Biochemist: A lone histidine sits on a strand in this site, among loops and a helical face. The target is a UspA domain-containing protein from Oleidesulfovibrio, and the binder is a nanobody.

Target sequence: MAFKKILLAVDGSSNSRFAMRHAVALARCSEGQVVLMHCFGEVPNLIGGAARTEIAAEMHKNAEEMIQVFREDLEREGVKFTVRIEHGKPSDTIVEVADDEKCDVIVMGSRGLNDFEGMLLGSVAHRVLSMSGVPVLVSR

Starting nanobody: EVQLVESGGGQVETGGSLRLSCQASGSTFKILFVAWFRQRPGKEREFVATILIKKRSPTYGSSVKGRFTISRDNAKSTVYLQMNSLKPEDTAVYYCYAQQYDDDSWGQGTQVTVSS

A model of the two together, with the target as the first chain:
Amino acid sequence: MAFKKILLAVDGSSNSRFAMRHAVALARCSEGQVVLMHCFGEVPNLIGGAARTEIAAEMHKNAEEMIQVFREDLEREGVKFTVRIEHGKPSDTIVEVADDEKCDVIVMGSRGLNDFEGMLLGSVAHRVLSMSGVPVLVSR
Amino acid sequence: EVQLVESGGGQVETGGSLRLSCQASGSTFKILFVAWFRQRPGKEREFVATILIKKRSPTYGSSVKGRFTISRDNAKSTVYLQMNSLKPEDTAVYYCYAQQYDDDSWGQGTQVTVSS
Repeated sequence: MAFKKILLAVDGSSNSRFAMRHAVALARCSEGQVVLMHCFGEVPNLIGGAARTEIAAEMHKNAEEMIQVFREDLEREGVKFTVRIEHGKPSDTIVEVADDEKCDVIVMGSRGLNDFEGMLLGSVAHRVLSMSGVPVLVSR
Repeated sequence: EVQLVESGGGQVETGGSLRLSCQASGSTFKILFVAWFRQRPGKEREFVATILIKKRSPTYGSSVKGRFTISRDNAKSTVYLQMNSLKPEDTAVYYCYAQQYDDDSWGQGTQVTVSS
């Protein structure tokens, strides 16, 4: 069975770059495509009004800048891909997007940007592994 | 990971001033914004002020606007809350909060008590 629609979840960490290389390899073998995804967090509910709007805009801008690096790399590799920038809880959102996009595999790093160095498996990866209805490739 | 250490709380008379500090450990370029919240006795936690780290763009809750100033010191990775014209209703535990891309951090809280 070839993996033909691959969700690549990234957060700018070095493990995300390893995950990208693995996603490229899978897409080449299957002649498939990549859904490149980044999820940024939510503004706390207690912050409202103009402050909330300004913070959300800055968060989105930073997300676009981060994902641009991966977009350029996928273009360079000649892999077919689309882009999803989402906000919310990363573990829930990764699984939801994989389902919405009919992805047959999720590829992600073992640790994210905010995980401590001694952690073997980050909290987002752990939750995705427990929640996913498709295979998950955890890159390190 | 970001760890936040708050300081500067204490007792002060009505009309007085205090400056709270929130020192962040870790990479400051990953922090998108810092906010102060407070929890008054018997009340839920409420928003006080926030600052976007890169733009240094401050925003305030209506109850503190004009009296409180949030600012940042790049050299020390520290965010300050200058509290002027303090009132008894400003008595609360003040919490520092920092947001990164997909994670957040809270400080331990520091007590501010404003006496009549």

Structural biologist: Every structure and binding effect here is inferred by computation, not observed. Numbering runs sequentially along each chain, with no antibody scheme. That histidine is the target's His38, near the nanobody's CDR3. Each round mutates the template, meaning the best design so far.

Biochemist: The first round is Y101R in CDR3. Tyr101 rests on target His38 and makes a backbone hydrogen bond with Gly41. Tell me whether the variant gains or loses affinity.

Structural biologist: Neither; predicted affinity is about unchanged. Arg101 keeps both contacts and adds target Phe40, while the binder's Phe33 reaches target Pro44. Arginine seems merely to stand in for the ring here, and the template stays.

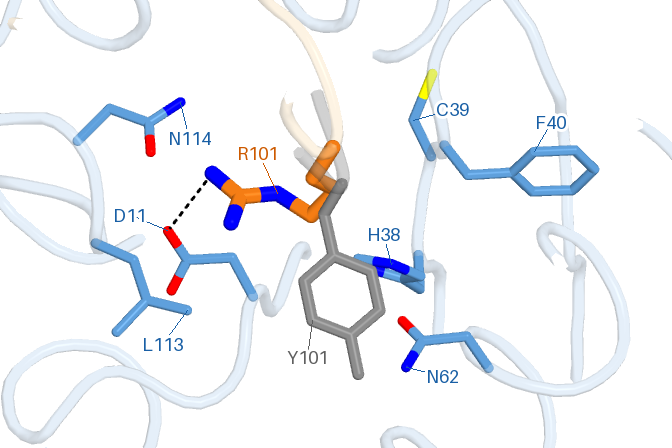
Y101R near target His38 and Phe40, with the old side chain gray, the new one orange and target residues blue. The close-ups each come from a single predicted structure, whose polar contacts are dashed; some don't hold up in repeat predictions, and the text doesn't count them.

Biochemist: Next is L52V in CDR2, where leucine lies against target Glu54, Ile55 and Glu58. True or false: the binder no longer binds as well as the template.

Structural biologist: False; it is predicted to bind about as well. The shorter valine loses target Glu54 but keeps Ile55 and Glu58, which apparently suffices. It is not kept.

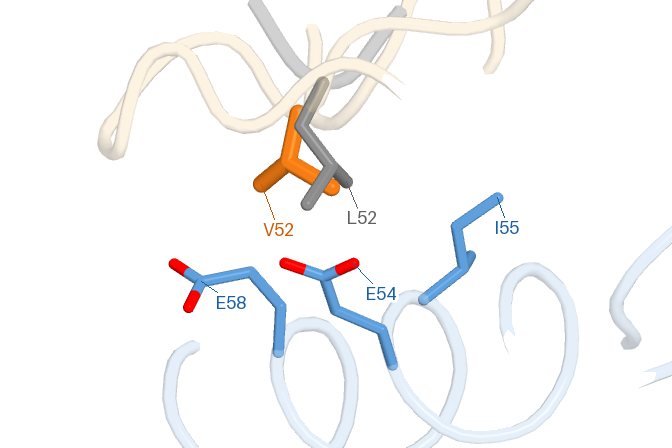
L52V beside target Glu54, Ile55 and Glu58.

Biochemist: Would Y101I with D103S hurt the grip? Tyr101 has its target contacts at His38 and Gly41, and Asp103, also in CDR3, grazes target Asn114.

Structural biologist: No, modelled binding holds steady. Ile101 keeps only the backbone bond, and the binder's Gln99 loses its bond to the target's Glu42 backbone, but Ser103 hydrogen-bonds to Asn114. Gains and losses may cancel, and neither mutation is adopted.

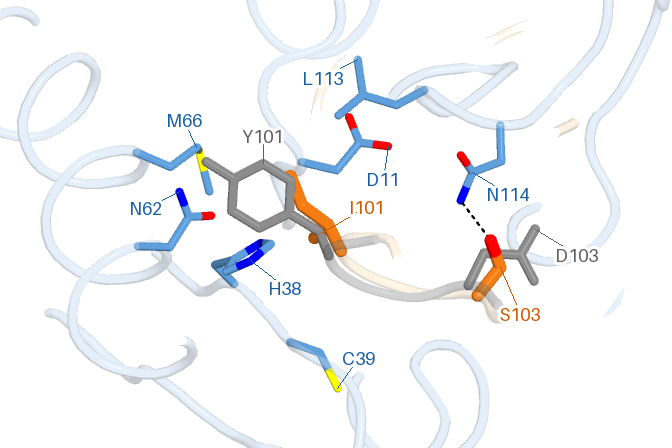
Y101I and D103S, with target His38, Asn114 and their neighbors.

Biochemist: Say we engineered L32I and Y101R together. Leu32, in CDR1, meets target Met59 and Asn62, and Tyr101 sits on His38. Gain, loss, or no real change?

Structural biologist: A large predicted gain, and this becomes the template. Ile32 adds target Glu58. Arg101 now hydrogen-bonds to the target's Asp11 backbone, His38 and Asn62, lies against Ala63 and Met66, and keeps the Gly41 bond. Y101R alone changes little, so the branched isoleucine may help arginine settle here, though the credit belongs to the pair.

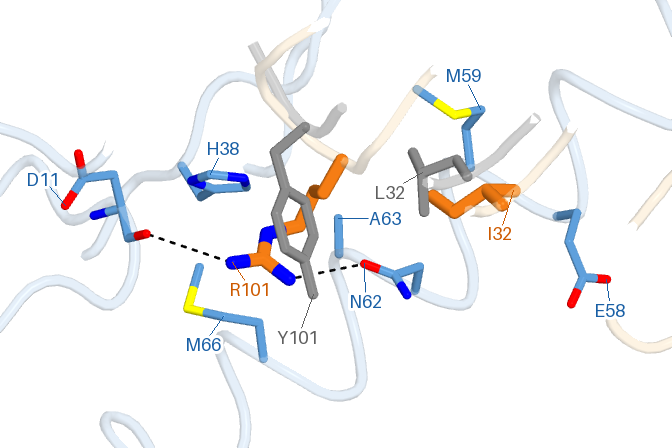
L32I and Y101R among target Asp11, His38, Met59, Asn62 and Met66.

Biochemist: Now D102T in CDR3. Asp102 sits near target Asp11, and its backbone hydrogen-bonds to Asn114. Does affinity rise or fall?

Structural biologist: It is predicted to rise, so Thr102 joins the template. Threonine only brushes target His38, Cys39 and Gly41, so the likely benefit is removing a negative charge that repels Asp11.

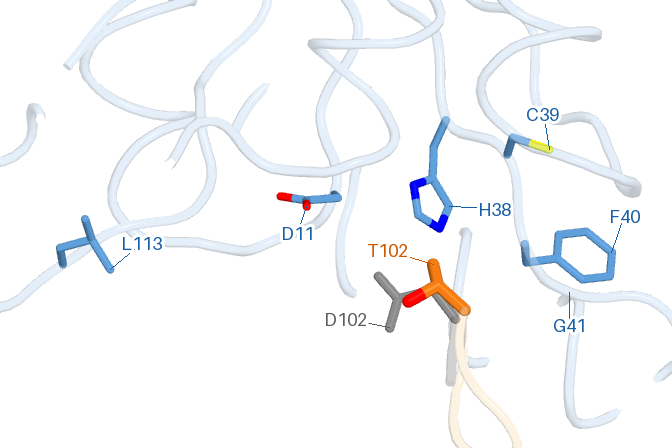
D102T near target Asp11, His38, Cys39 and Gly41.

Biochemist: Lys54 in CDR2 makes only glancing contact with target Glu58 and Glu65. True or false: K54R binds less well than the template.

Structural biologist: False; computed binding is about equal. Arg54 forms salt bridges with both glutamates but also approaches target Lys61, whose like charge may offset them. Lysine stays.

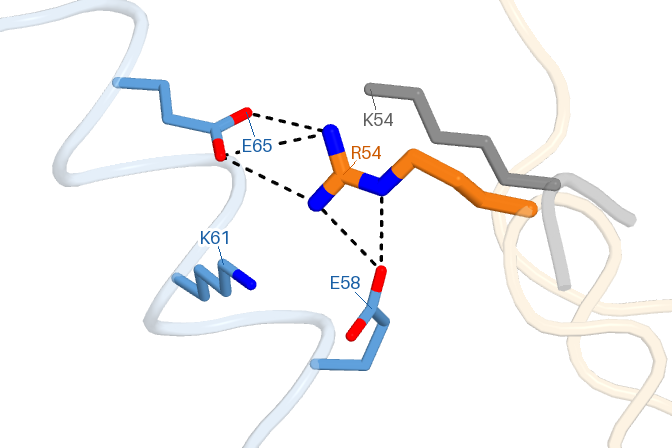
K54R with target Glu58, Lys61 and Glu65.

Biochemist: Would D103S on its own hurt the grip? In this template, Asp103 has no lasting contact with the target.

Structural biologist: No, it is predicted to improve it, and Ser103 is carried forward. Serine only skims target Asn114, so contacts explain little. Shedding another negative charge near an acidic site may help.

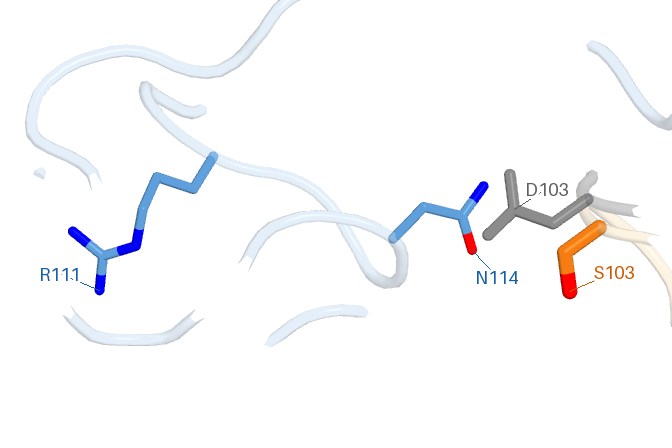
D103S near target Arg111 and Asn114.

Biochemist: Say we put K54R into this updated template, where Lys54 just grazes target Glu58. Gain, loss, or no real change?

Structural biologist: No real change is predicted. The salt bridges to target Glu58 and Glu65 return, as does the approach to Lys61. Extra salt bridges need not mean a better design, and the template stands.

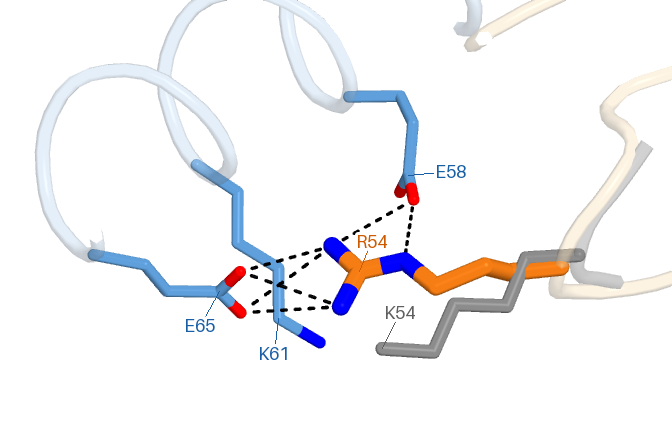
K54R in the updated template, beside target Glu58, Lys61 and Glu65.

Biochemist: R101Y restores tyrosine where arginine hydrogen-bonds to target Asp11, His38, Gly41 and Asn62. Tell me whether it gains or loses affinity.

Structural biologist: It loses heavily in the prediction. Tyr101 lies against target Met66 and Leu113 with none of those bonds. The binder's Thr102 and Ser103 bond to target Asn114, but its Thr50 loses target Ile55. Ile32 is still present, so the earlier gain seems to need arginine, which stays.

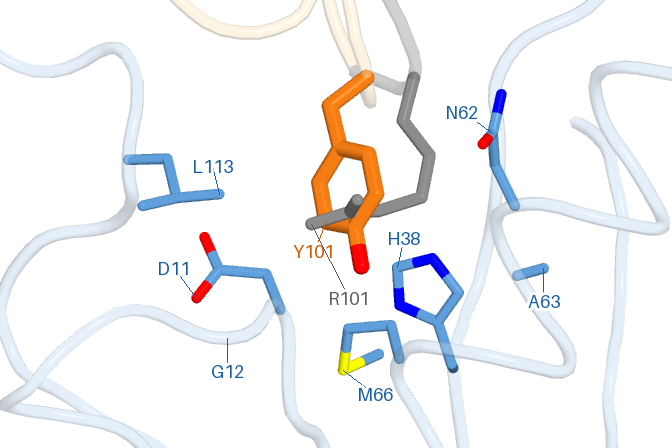
R101Y among target Asp11, His38, Asn62, Met66 and Leu113.

Biochemist: R101K puts lysine into that same hydrogen-bond network. True or false: it no longer binds as well as the template.

Structural biologist: True; predicted binding is far weaker. Lys101 only skirts target Phe40 and Gly41, and the backbone-involving bonds from the binder's Gln99 to Glu42 and Thr102 to Asn114 disappear. Charge alone seems insufficient; arginine's flat guanidinium can donate hydrogen bonds over a wider span. We keep it.

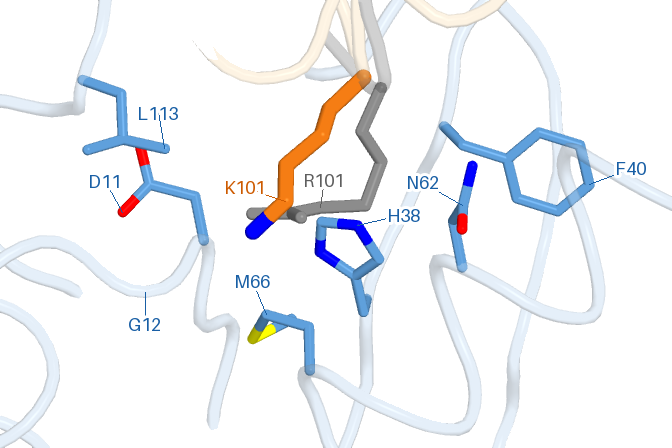
R101K near target Asp11, His38, Phe40 and Asn62.

Biochemist: Would F29S hurt the grip? Phe29, in CDR1, makes no consistent target contact.

Structural biologist: No, binding is expected to hold. Serine makes none either, which probably explains the indifference. The template is unchanged.

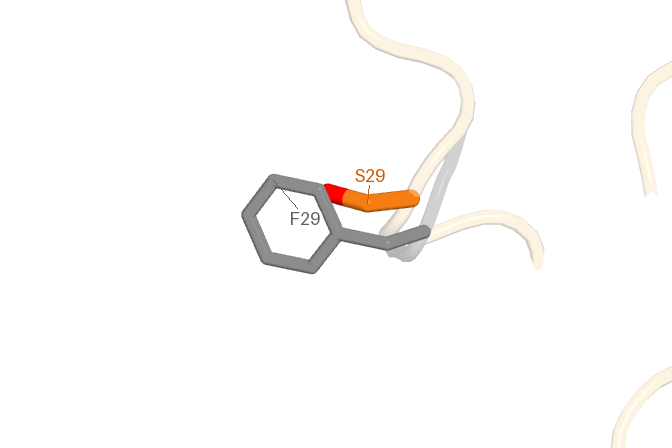
F29S, with no target residue close enough to draw.

Biochemist: Say we introduced Q100L in CDR3, where glutamine lightly touches target Met59. Gain, loss, or no real change?

Structural biologist: No real change in modelled binding. Leucine touches Met59 just as lightly, so its hydrophobic surface seems to go unused. Gln100 stays.

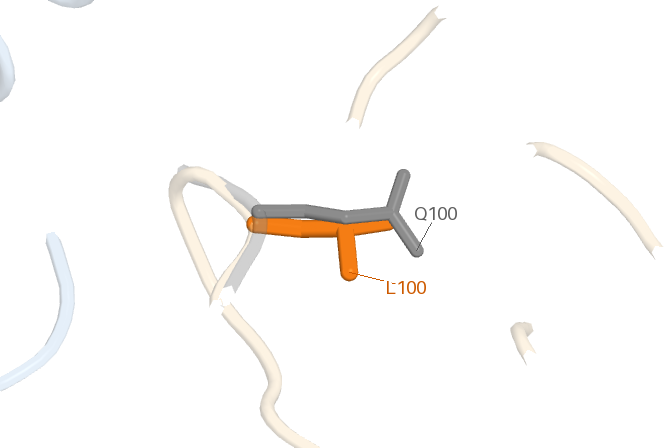
Q100L, with no target residue within drawing range.

Biochemist: Ser57 in CDR2 hydrogen-bonds to target Glu54. Does S57T gain or lose affinity?

Structural biologist: Neither, by prediction. Threonine drops the bond and only brushes Glu54, suggesting that the bond contributes little. Serine remains.

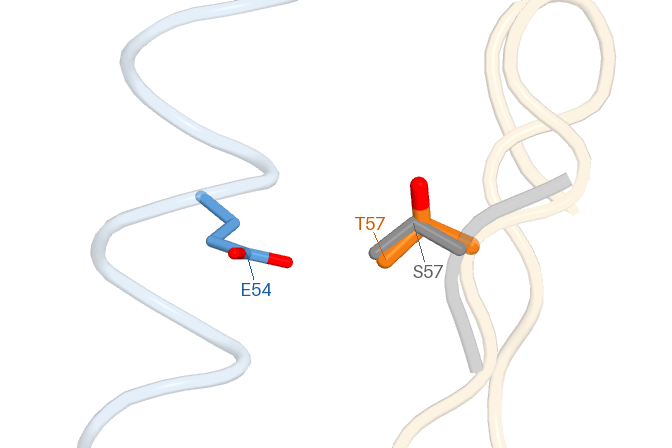
S57T beside target Glu54.

Biochemist: S57N replaces that same partner of target Glu54 with an amide. True or false: it binds less well.

Structural biologist: False; it is computed to bind about as well. Asn57 also hydrogen-bonds to Glu54, apparently an even trade, so the template stays.

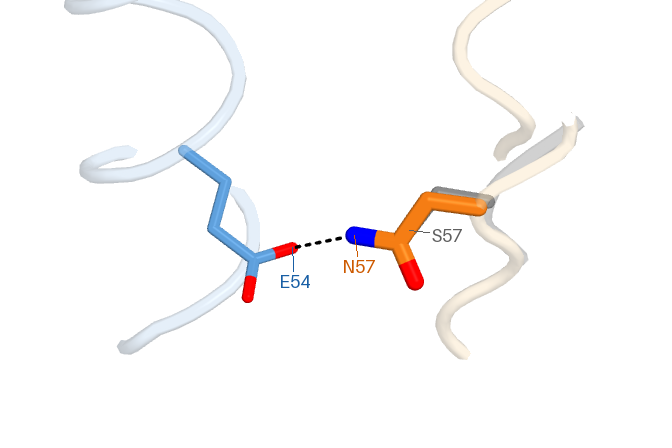
S57N beside target Glu54.

Biochemist: Would K30S with S57T hurt the grip? Lys30 in CDR1 has no stable target contact in this template, and Ser57 bonds to target Glu54.

Structural biologist: No, predicted binding holds steady. Ser30 stays clear of the target and Thr57 grazes Glu54, while the binder's Thr102 and Ser103 pick up hydrogen bonds to target Asn114. Both mutated positions look peripheral, and neither change is kept.

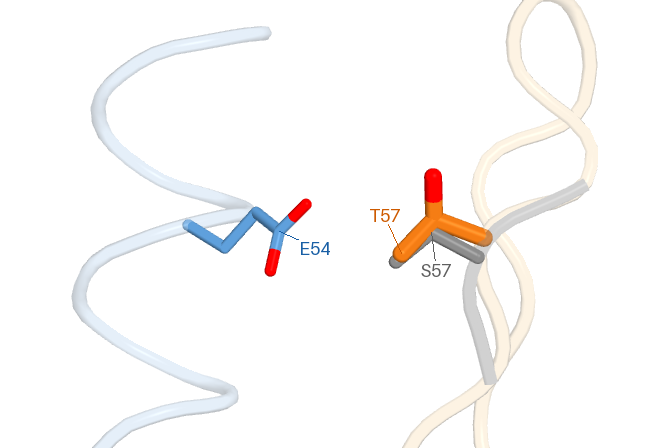
S57T from the paired mutation, beside target Glu54.

Biochemist: Say we engineered L52Y, where leucine nestles against target Glu54, Ile55 and Glu58. Gain, loss, or no real change?

Structural biologist: A large predicted loss. No reliable bound arrangement emerges, so I cannot describe new contacts. Since valine is tolerated earlier, the ring may simply be too bulky against this helix. Leu52 stays.

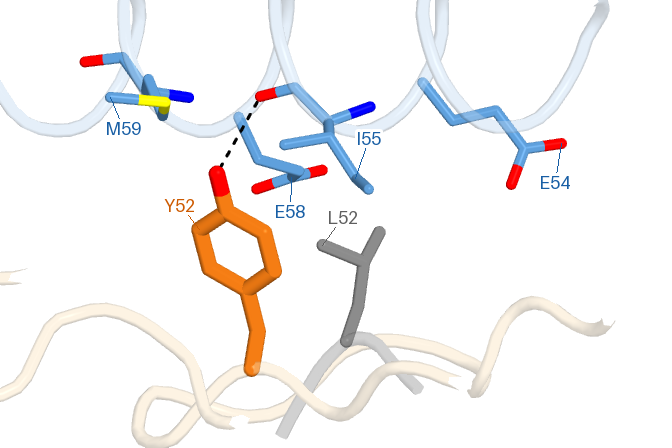
L52Y with target Glu54, Ile55, Glu58 and Met59.

Biochemist: Now K54L, replacing the lysine that skims target Glu58. Tell me whether affinity rises or falls.

Structural biologist: It falls sharply in the prediction, and leucine is not adopted. Leu54 makes no lasting contact, and so slight a lost contact hardly explains the drop. With lysine and arginine performing alike, positive charge near the target's glutamates may matter even without a salt bridge.

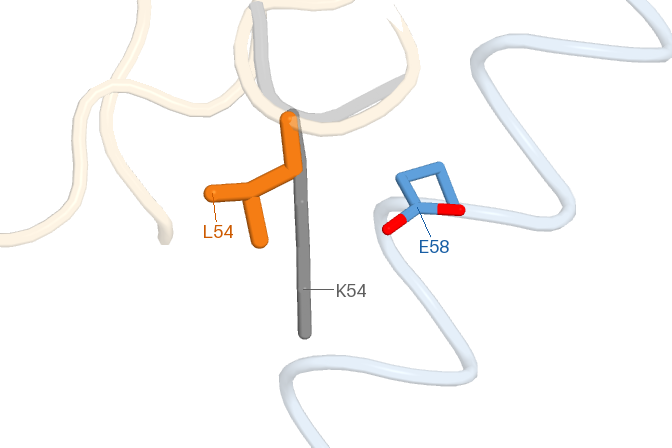
K54L near target Glu58.

Biochemist: Take T50L with K54R, both in CDR2. Thr50 rests on target Ile55, and Lys54 grazes Glu58. True or false: this binds less well than the template.

Structural biologist: True, it is predicted to bind less well. Leu50 touches target Ile47 as well as Ile55, Arg54 makes its usual salt bridges, and Ser103 bonds to target Asn114. However, the binder's Ser57 and Gln99 lose their bonds to target Glu54 and Glu42. K54R alone is neutral, so the larger leucine probably disturbs the fit, though it is not tested separately.

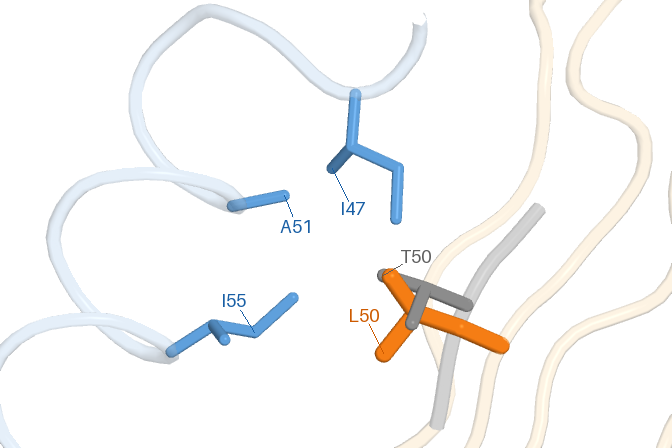
T50L from the paired mutation, with target Ile47, Ala51 and Ile55.

Biochemist: Which design comes out best overall?

Structural biologist: The template carrying L32I, Y101R, D102T and D103S. It is predicted to bind far better than the start, with a confidently modelled interface.

Final nanobody: EVQLVESGGGQVETGGSLRLSCQASGSTFKIIFVAWFRQRPGKEREFVATILIKKRSPTYGSSVKGRFTISRDNAKSTVYLQMNSLKPEDTAVYYCYAQQRTSDSWGQGTQVTVSS

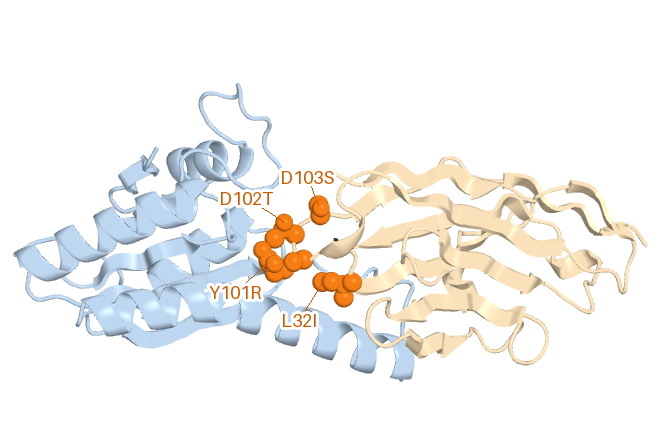
The final complex, with the target pale blue, the binder pale orange and side chains that differ from the start as orange spheres.

Biochemist: So what does this target want from a binder?

Structural biologist: The predictions favor arginine at binder position 101, bonding to the target's Asp11 backbone, His38 and Asn62, paired with isoleucine at 32 against the helix. They prefer small, uncharged polar residues at 102 and 103, a compact aliphatic side chain at 52 and a positive charge at 54. Positions 29, 30, 57 and 100 tolerate the substitutions tried.

The modelled interface also rests on binder residues that are never varied. Phe33, Phe37, Arg45 and Phe47 cover the target's hydrophobic Leu46, Ile47 and Ile55, and Tyr97 meets its Pro44. The binder's Lys55 pairs with target Glu58, and Gln99 bonds to the Glu42 backbone.

In this setting, the predictions argue against tyrosine or lysine at 101, aspartate at 102 or 103, tyrosine at 52, leucine at 54 and probably extra bulk at 50.